# Nanobody mutants against a TIGR00299 family protein

Target, a TIGR00299 family protein from Bacillota: MGKILYFDCLGGLSGDMTLGALLDLGVEKDIFIGELDKLNVEGFSLDINKKRKDGISATDVYVHIDENLVYPKRNLNDIINIIDESLISQRAKEIGKSIFILVAESEARVHGQPVEDIFFHEIGALDSIVDIMGASICIDLLDVDKVYASPIHLGTGFIECANGIIPIPAPATVEVLKDVPIYQTNIKTELVTPTGAAIIKTIAENFISMPKMTIKRVGYGSGKKNLPIKNLLRVIIGEEVVN

Starting nanobody, numbered sequentially rather than by an antibody scheme: EVQLVESGGGLVQPGGSLRLSCAASGFTFGLKDWIHWVRRAPGKGEELVARITPRLGDTYYADSVKGRFTISADISKNTAYLQMNSLRVEDTAVYYCARATKPRMRLDSLRSITHWGQGTLVTVSS

All structures and binding outcomes here are computed, not measured.

## Mutant 1

Problem: The binder's Lys32, in CDR1, rests against target Ile101 and forms a salt bridge with Glu105. Is asparagine in place of Lys32 an upgrade for binding?

Solution: Yes, it is a large predicted upgrade and becomes the current lead. Asn32 gives up the salt bridge but still meets Ile101 and hydrogen-bonds to the side chain and backbone of target Ser98. A short amide apparently suits this helix better.

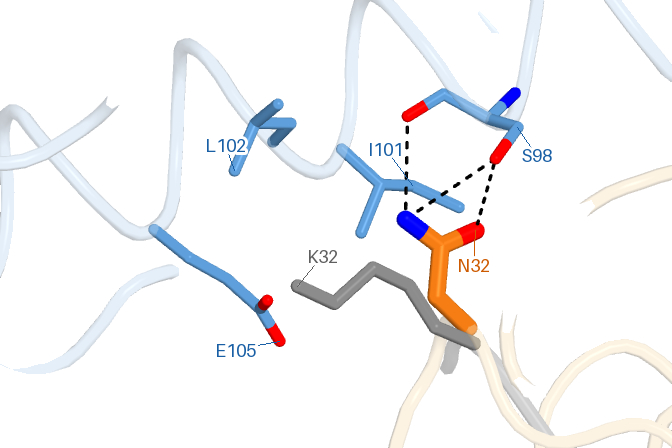
Asparagine (orange) in place of Lys32 (gray), with target Ser98, Ile101 and Glu105 (blue). Dashes in these pictures mark polar contacts in a single prediction; some don't hold up in repeat predictions, and the text doesn't count them.

## Mutant 2

Problem: In CDR3, Pro103 nestles against target Ile95, Ser98 and Thr202, while Arg106 pairs with target Asp143 and Asp145. Do histidine in place of Pro103 and asparagine in place of Arg106 reduce affinity?

Solution: Yes, predicted affinity drops sharply. No reliable bound structure emerges, so crowding at 103 and lost charge at 106 are only possible explanations.

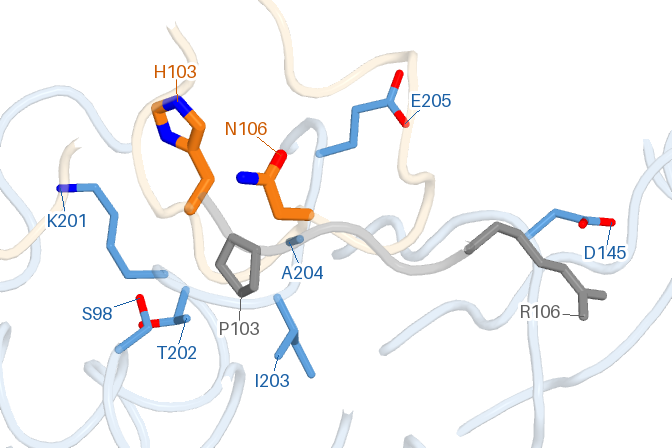
His103 and Asn106 overlaid on the lead's pose, with target Ser98, Asp145 and Thr202.

## Mutant 3

Problem: In CDR3, Leu107 makes no lasting contact, and Arg111 pairs with target Glu205 while lying against Lys146. Claim: proline in place of Leu107 with glycine in place of Arg111 beats the current lead. Agree or disagree?

Solution: Agree, it is predicted to bind better, and both edits carry forward. Pro107 has no steady partner either, and Gly111 only grazes Glu205. The contacts don't explain the gain, though proline may stiffen the loop.

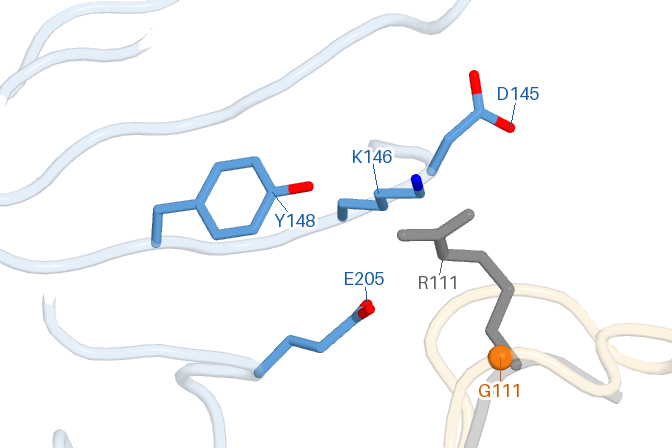
Glycine in place of Arg111, with target Lys146 and Glu205.

## Mutant 4

Problem: CDR1's Leu31 touches target Ile101, and CDR3's Arg104 pairs with target Glu94. Do threonine in place of Leu31 and leucine in place of Arg104 make the association less stable?

Solution: Yes, the modelled association is much less stable. Thr31 keeps Ile101 and hydrogen-bonds to target Glu105, but Leu104 finds no steady partner. Binder Trp34 and Met105 also lose their packing against target Glu94 and Val144, respectively. Either edit could be responsible.

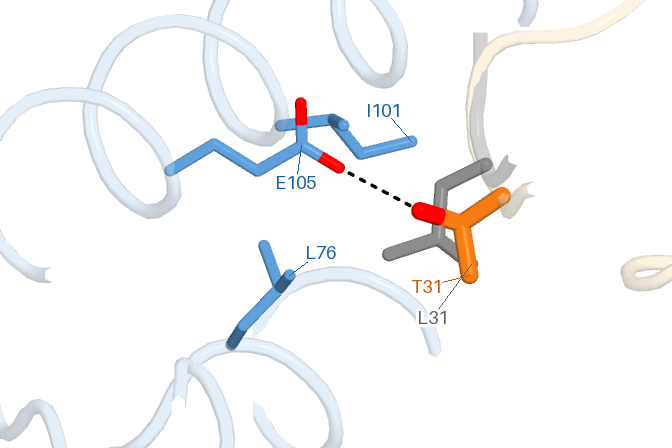
Threonine in place of Leu31, with target Leu76, Ile101 and Glu105.

## Mutant 5

Problem: The binder's Gly111 just brushes target Glu205. Could arginine in place of Gly111 give a tighter hold?

Solution: No, the predicted hold stays similar, so glycine remains. Arginine regains the Glu205 salt bridge, perhaps offset by repulsion from target Lys146. This points to Pro107 as the source of mutant 3's gain.

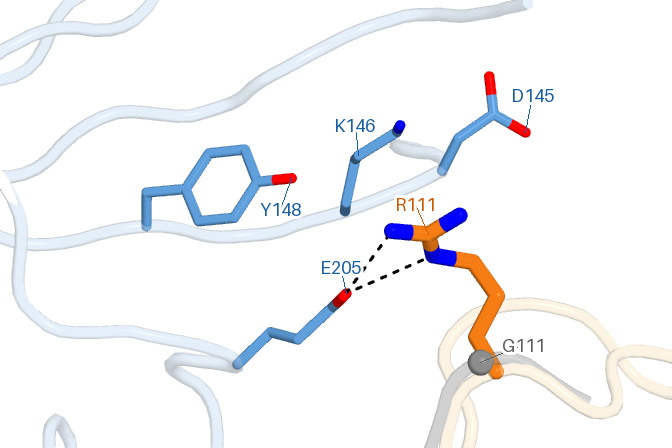
Arginine in place of Gly111, with target Lys146 and Glu205.

## Mutant 6

Problem: The binder's Pro103 sits against target Ile95, Ser98 and Thr202. Is glycine in place of Pro103 an upgrade over the current lead?

Solution: No, it is a large predicted downgrade, and the binder cannot be placed with confidence. Glycine probably sacrifices both the ring's packing and its restraint on the backbone.

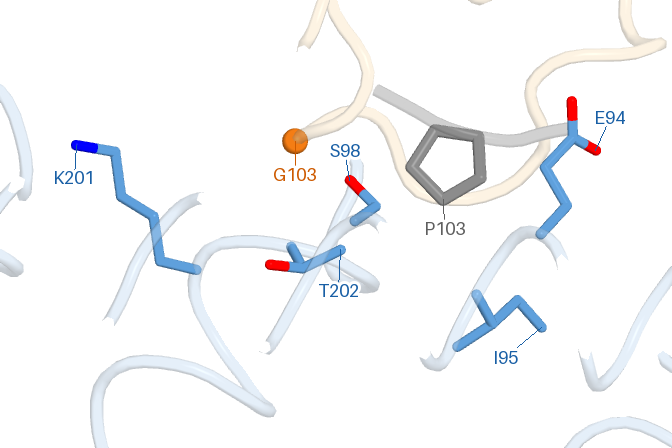
Gly103 overlaid on the lead's pose, with target Ile95, Ser98 and Thr202.

## Mutant 7

Problem: CDR3's Met105 lies among target Ile95, Val144, Asp145 and Val147, and its backbone hydrogen-bonds to Arg91. Does aspartate in place of Met105 reduce affinity?

Solution: Yes, computed affinity falls steeply. There is no dependable pose to inspect, but a carboxylate likely fits poorly in a mostly hydrophobic site beside an acidic residue.

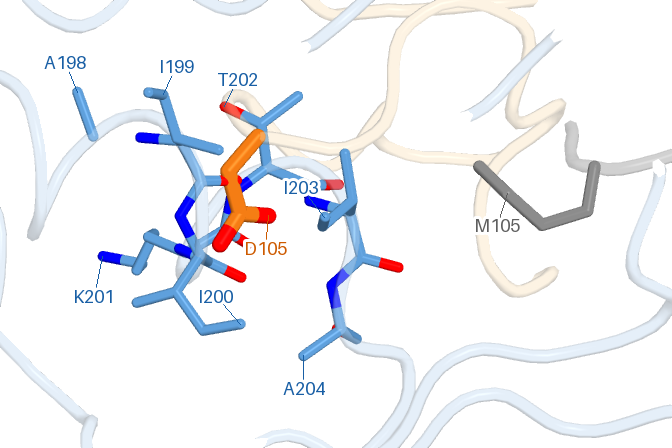
Asp105 overlaid on the lead's pose, with target residues Ala198 through Ala204.

## Mutant 8

Problem: The binder's Arg104 pairs with target Glu94, and its Gly111 skims target Glu205. Claim: serine in place of Arg104 with arginine in place of Gly111 beats the current lead. Agree or disagree?

Solution: Agree, modelled binding improves, and both edits are kept. Ser104 lightly touches target Arg91, Arg111 recovers its salt bridge, and binder Met105 loses target Val144. Since Arg111 alone changed little, serine probably drives the gain, though the contacts don't show how. The salt bridge from position 104 appears dispensable.

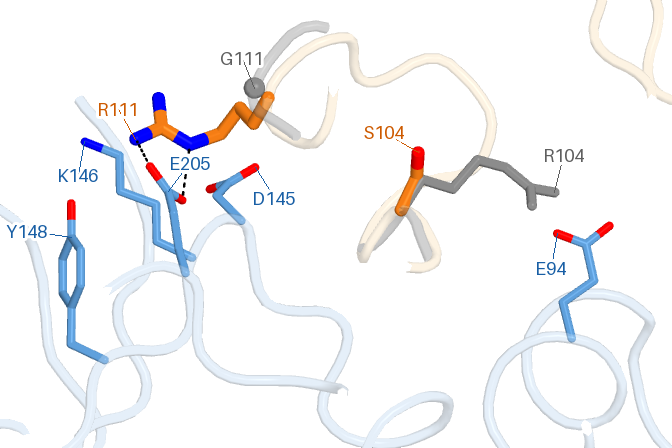
Ser104 and Arg111, with target Glu94, Lys146 and Glu205.

## Mutant 9

Problem: CDR2's Asp58 hydrogen-bonds to target Gln90 and pairs with Lys97, close to acidic Asp84 and Glu94. CDR3's Lys102 hydrogen-bonds to the target backbone at Lys201 and Ala204. Do isoleucine in place of Asp58 and arginine in place of Lys102 destabilize the association?

Solution: Yes, predicted stability is far lower. Ile58 makes only glancing contacts, while Arg102 bonds instead to the target backbone at Thr202 and Ile203 and leans on Glu205. Lost polar contacts, shifted hydrogen bonds or both may be to blame.

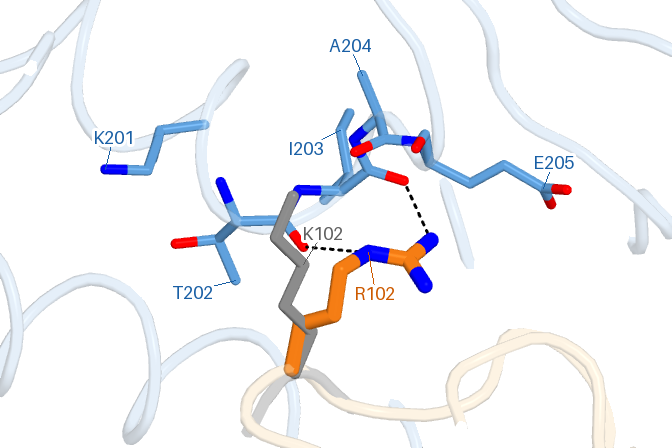
Arginine in place of Lys102, with target residues Lys201 through Glu205.

## Mutant 10

Problem: The binder's Met105 now contacts target Ile95, Val147 and Ile203 and bonds to Arg91, which binder Pro107 scarcely reaches. Could leucine in place of Met105 and aspartate in place of Pro107 tighten the hold?

Solution: No, the computed hold stays similar, and the current lead stands. Leu105 meets target Lys146 and Val147, Asp107 forms a salt bridge with Arg91, and binder Trp34 gains a hydrogen bond to target Glu94. These polar gains may balance lost hydrophobic packing.

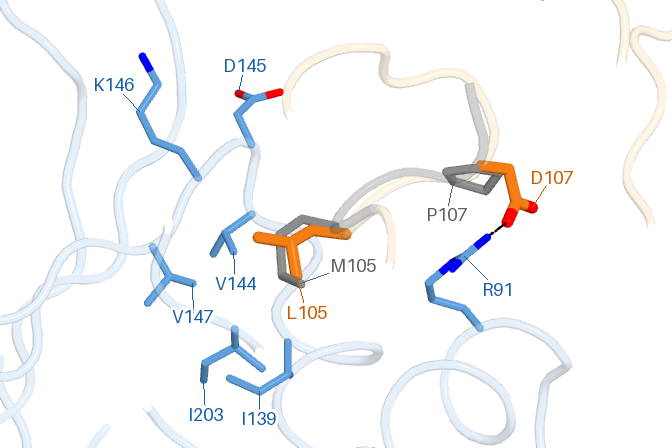
Leu105 and Asp107, with target Arg91, Lys146, Val147 and Ile203.

## Mutant 11

Problem: The binder's Leu31 touches target Ile101, and its Pro103 meets target Ile95, Ser98 and Thr202. Is histidine in place of Leu31 with tyrosine in place of Pro103 an upgrade?

Solution: No, it is a large predicted downgrade. His31 retains Ile101, and Tyr103 lies against target Glu94 and Ile95. Binder Asn32 leaves Ser98 for target Glu105, and new contacts from binder Arg51 and Leu56 fail to compensate. The bulky tyrosine may shift the interface, although its effect is not isolated.

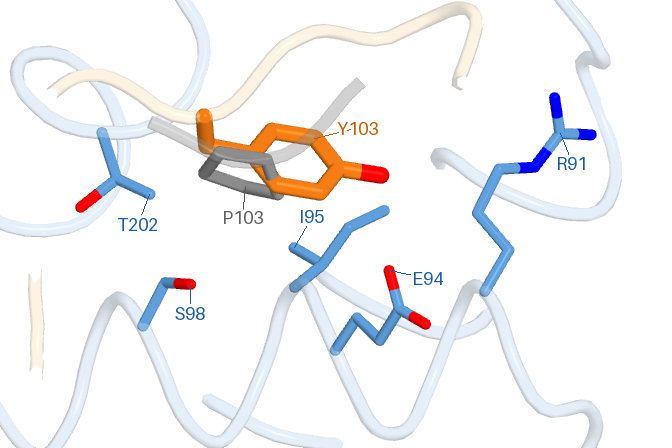
Tyrosine in place of Pro103, with target Glu94, Ile95 and Ser98.

## Mutant 12

Problem: The binder's Lys102 bonds to the target backbone at Lys201 and Ala204. Its Arg106 pairs with target Asp143 and Asp145 and bonds to Asp143's backbone. Do glycine in place of Lys102 and lysine in place of Arg106 reduce affinity?

Solution: Yes, affinity is expected to decrease. Gly102 loses steady contact, and Lys106 keeps both salt bridges but not the backbone bond. Missing hydrogen bonds at either position could explain the decline.

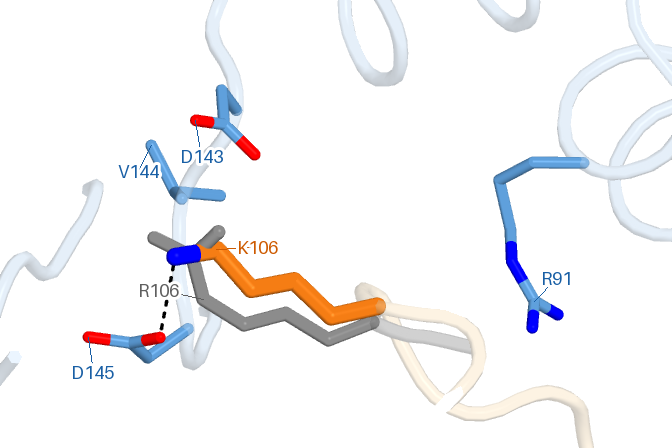
Lysine in place of Arg106, with target Asp143 and Asp145.

## Mutant 13

Problem: The binder's Asn32 hydrogen-bonds to target Ser98, and its Arg106 engages target Asp143 and Asp145. Claim: valine in place of Asn32 with alanine in place of Arg106 beats the current lead. Agree or disagree?

Solution: Disagree; it is predicted to bind worse. Val32 still touches target Ser98 and Ile101 but without hydrogen bonds, and Ala106 merely brushes target Arg91. Both edits remove polar interactions, so both may contribute.

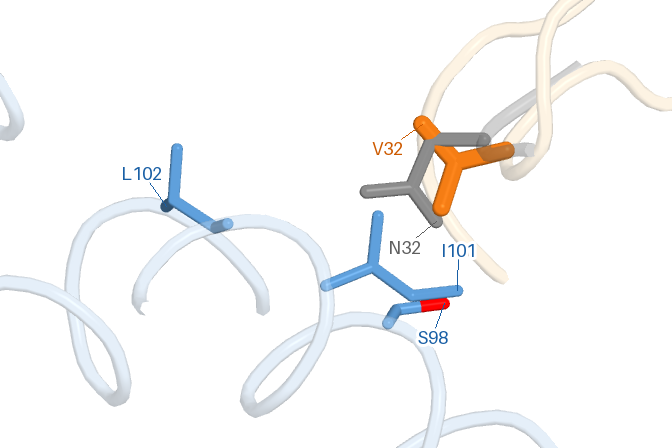
Valine in place of Asn32, with target Ser98, Ile101 and Leu102.

## Mutant 14

Problem: CDR2's Arg51 hardly contacts target Glu94, while CDR3's Arg106 pairs with target Asp143 and Asp145. Do tyrosines in place of Arg51 and Arg106 make the association less stable?

Solution: Yes, modelled stability declines. Tyr51 rests on Glu94 and hydrogen-bonds to it, and binder Lys102, Pro103 and Pro107 gain packing, but Tyr106 only lies against Asp145. The lost salt bridges probably outweigh these gains.

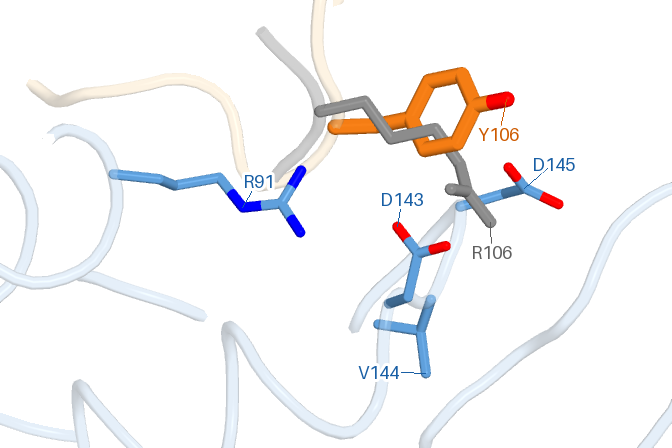
Tyrosine in place of Arg106, with target Asp143 and Asp145.

## What this target wants

The best design is mutant 8, which differs from the start by Asn32, Ser104 and Pro107 and is predicted to bind far better: EVQLVESGGGLVQPGGSLRLSCAASGFTFGLNDWIHWVRRAPGKGEELVARITPRLGDTYYADSVKGRFTISADISKNTAYLQMNSLRVEDTAVYYCARATKPSMRPDSLRSITHWGQGTLVTVSS

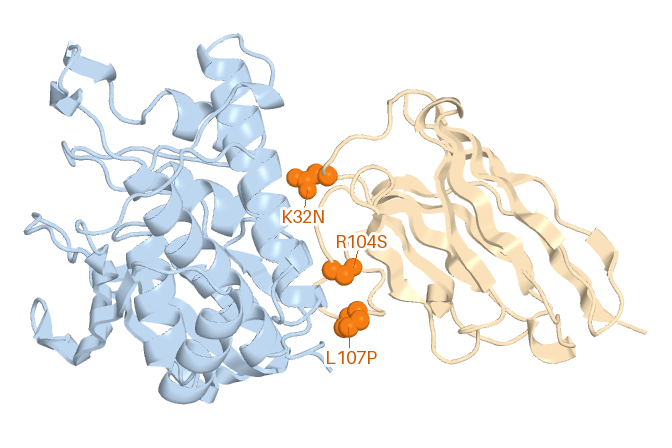
The final complex, with the target pale blue, the binder pale orange and the side chains of Asn32, Ser104 and Pro107 as orange spheres.

The predictions favor an interface carried mainly by CDR3. They favor proline at 103 against target Ile95, Ser98 and Thr202, a hydrophobic side chain at 105 near target Val147, and arginine at 106 facing target Asp143 and Asp145. In CDR1, they favor a short amide at 32 that bonds to target Ser98. The binder's Ser104 and Pro107 seem helpful despite little contact, and position 111 accepts glycine or arginine.

The clearest things to avoid are glycine at 103 and aspartate at 105. On the weaker evidence of paired edits, the predictions also favor keeping bulky rings out of 103 and preserving the binder's Leu31, Asp58, Lys102 and Arg106.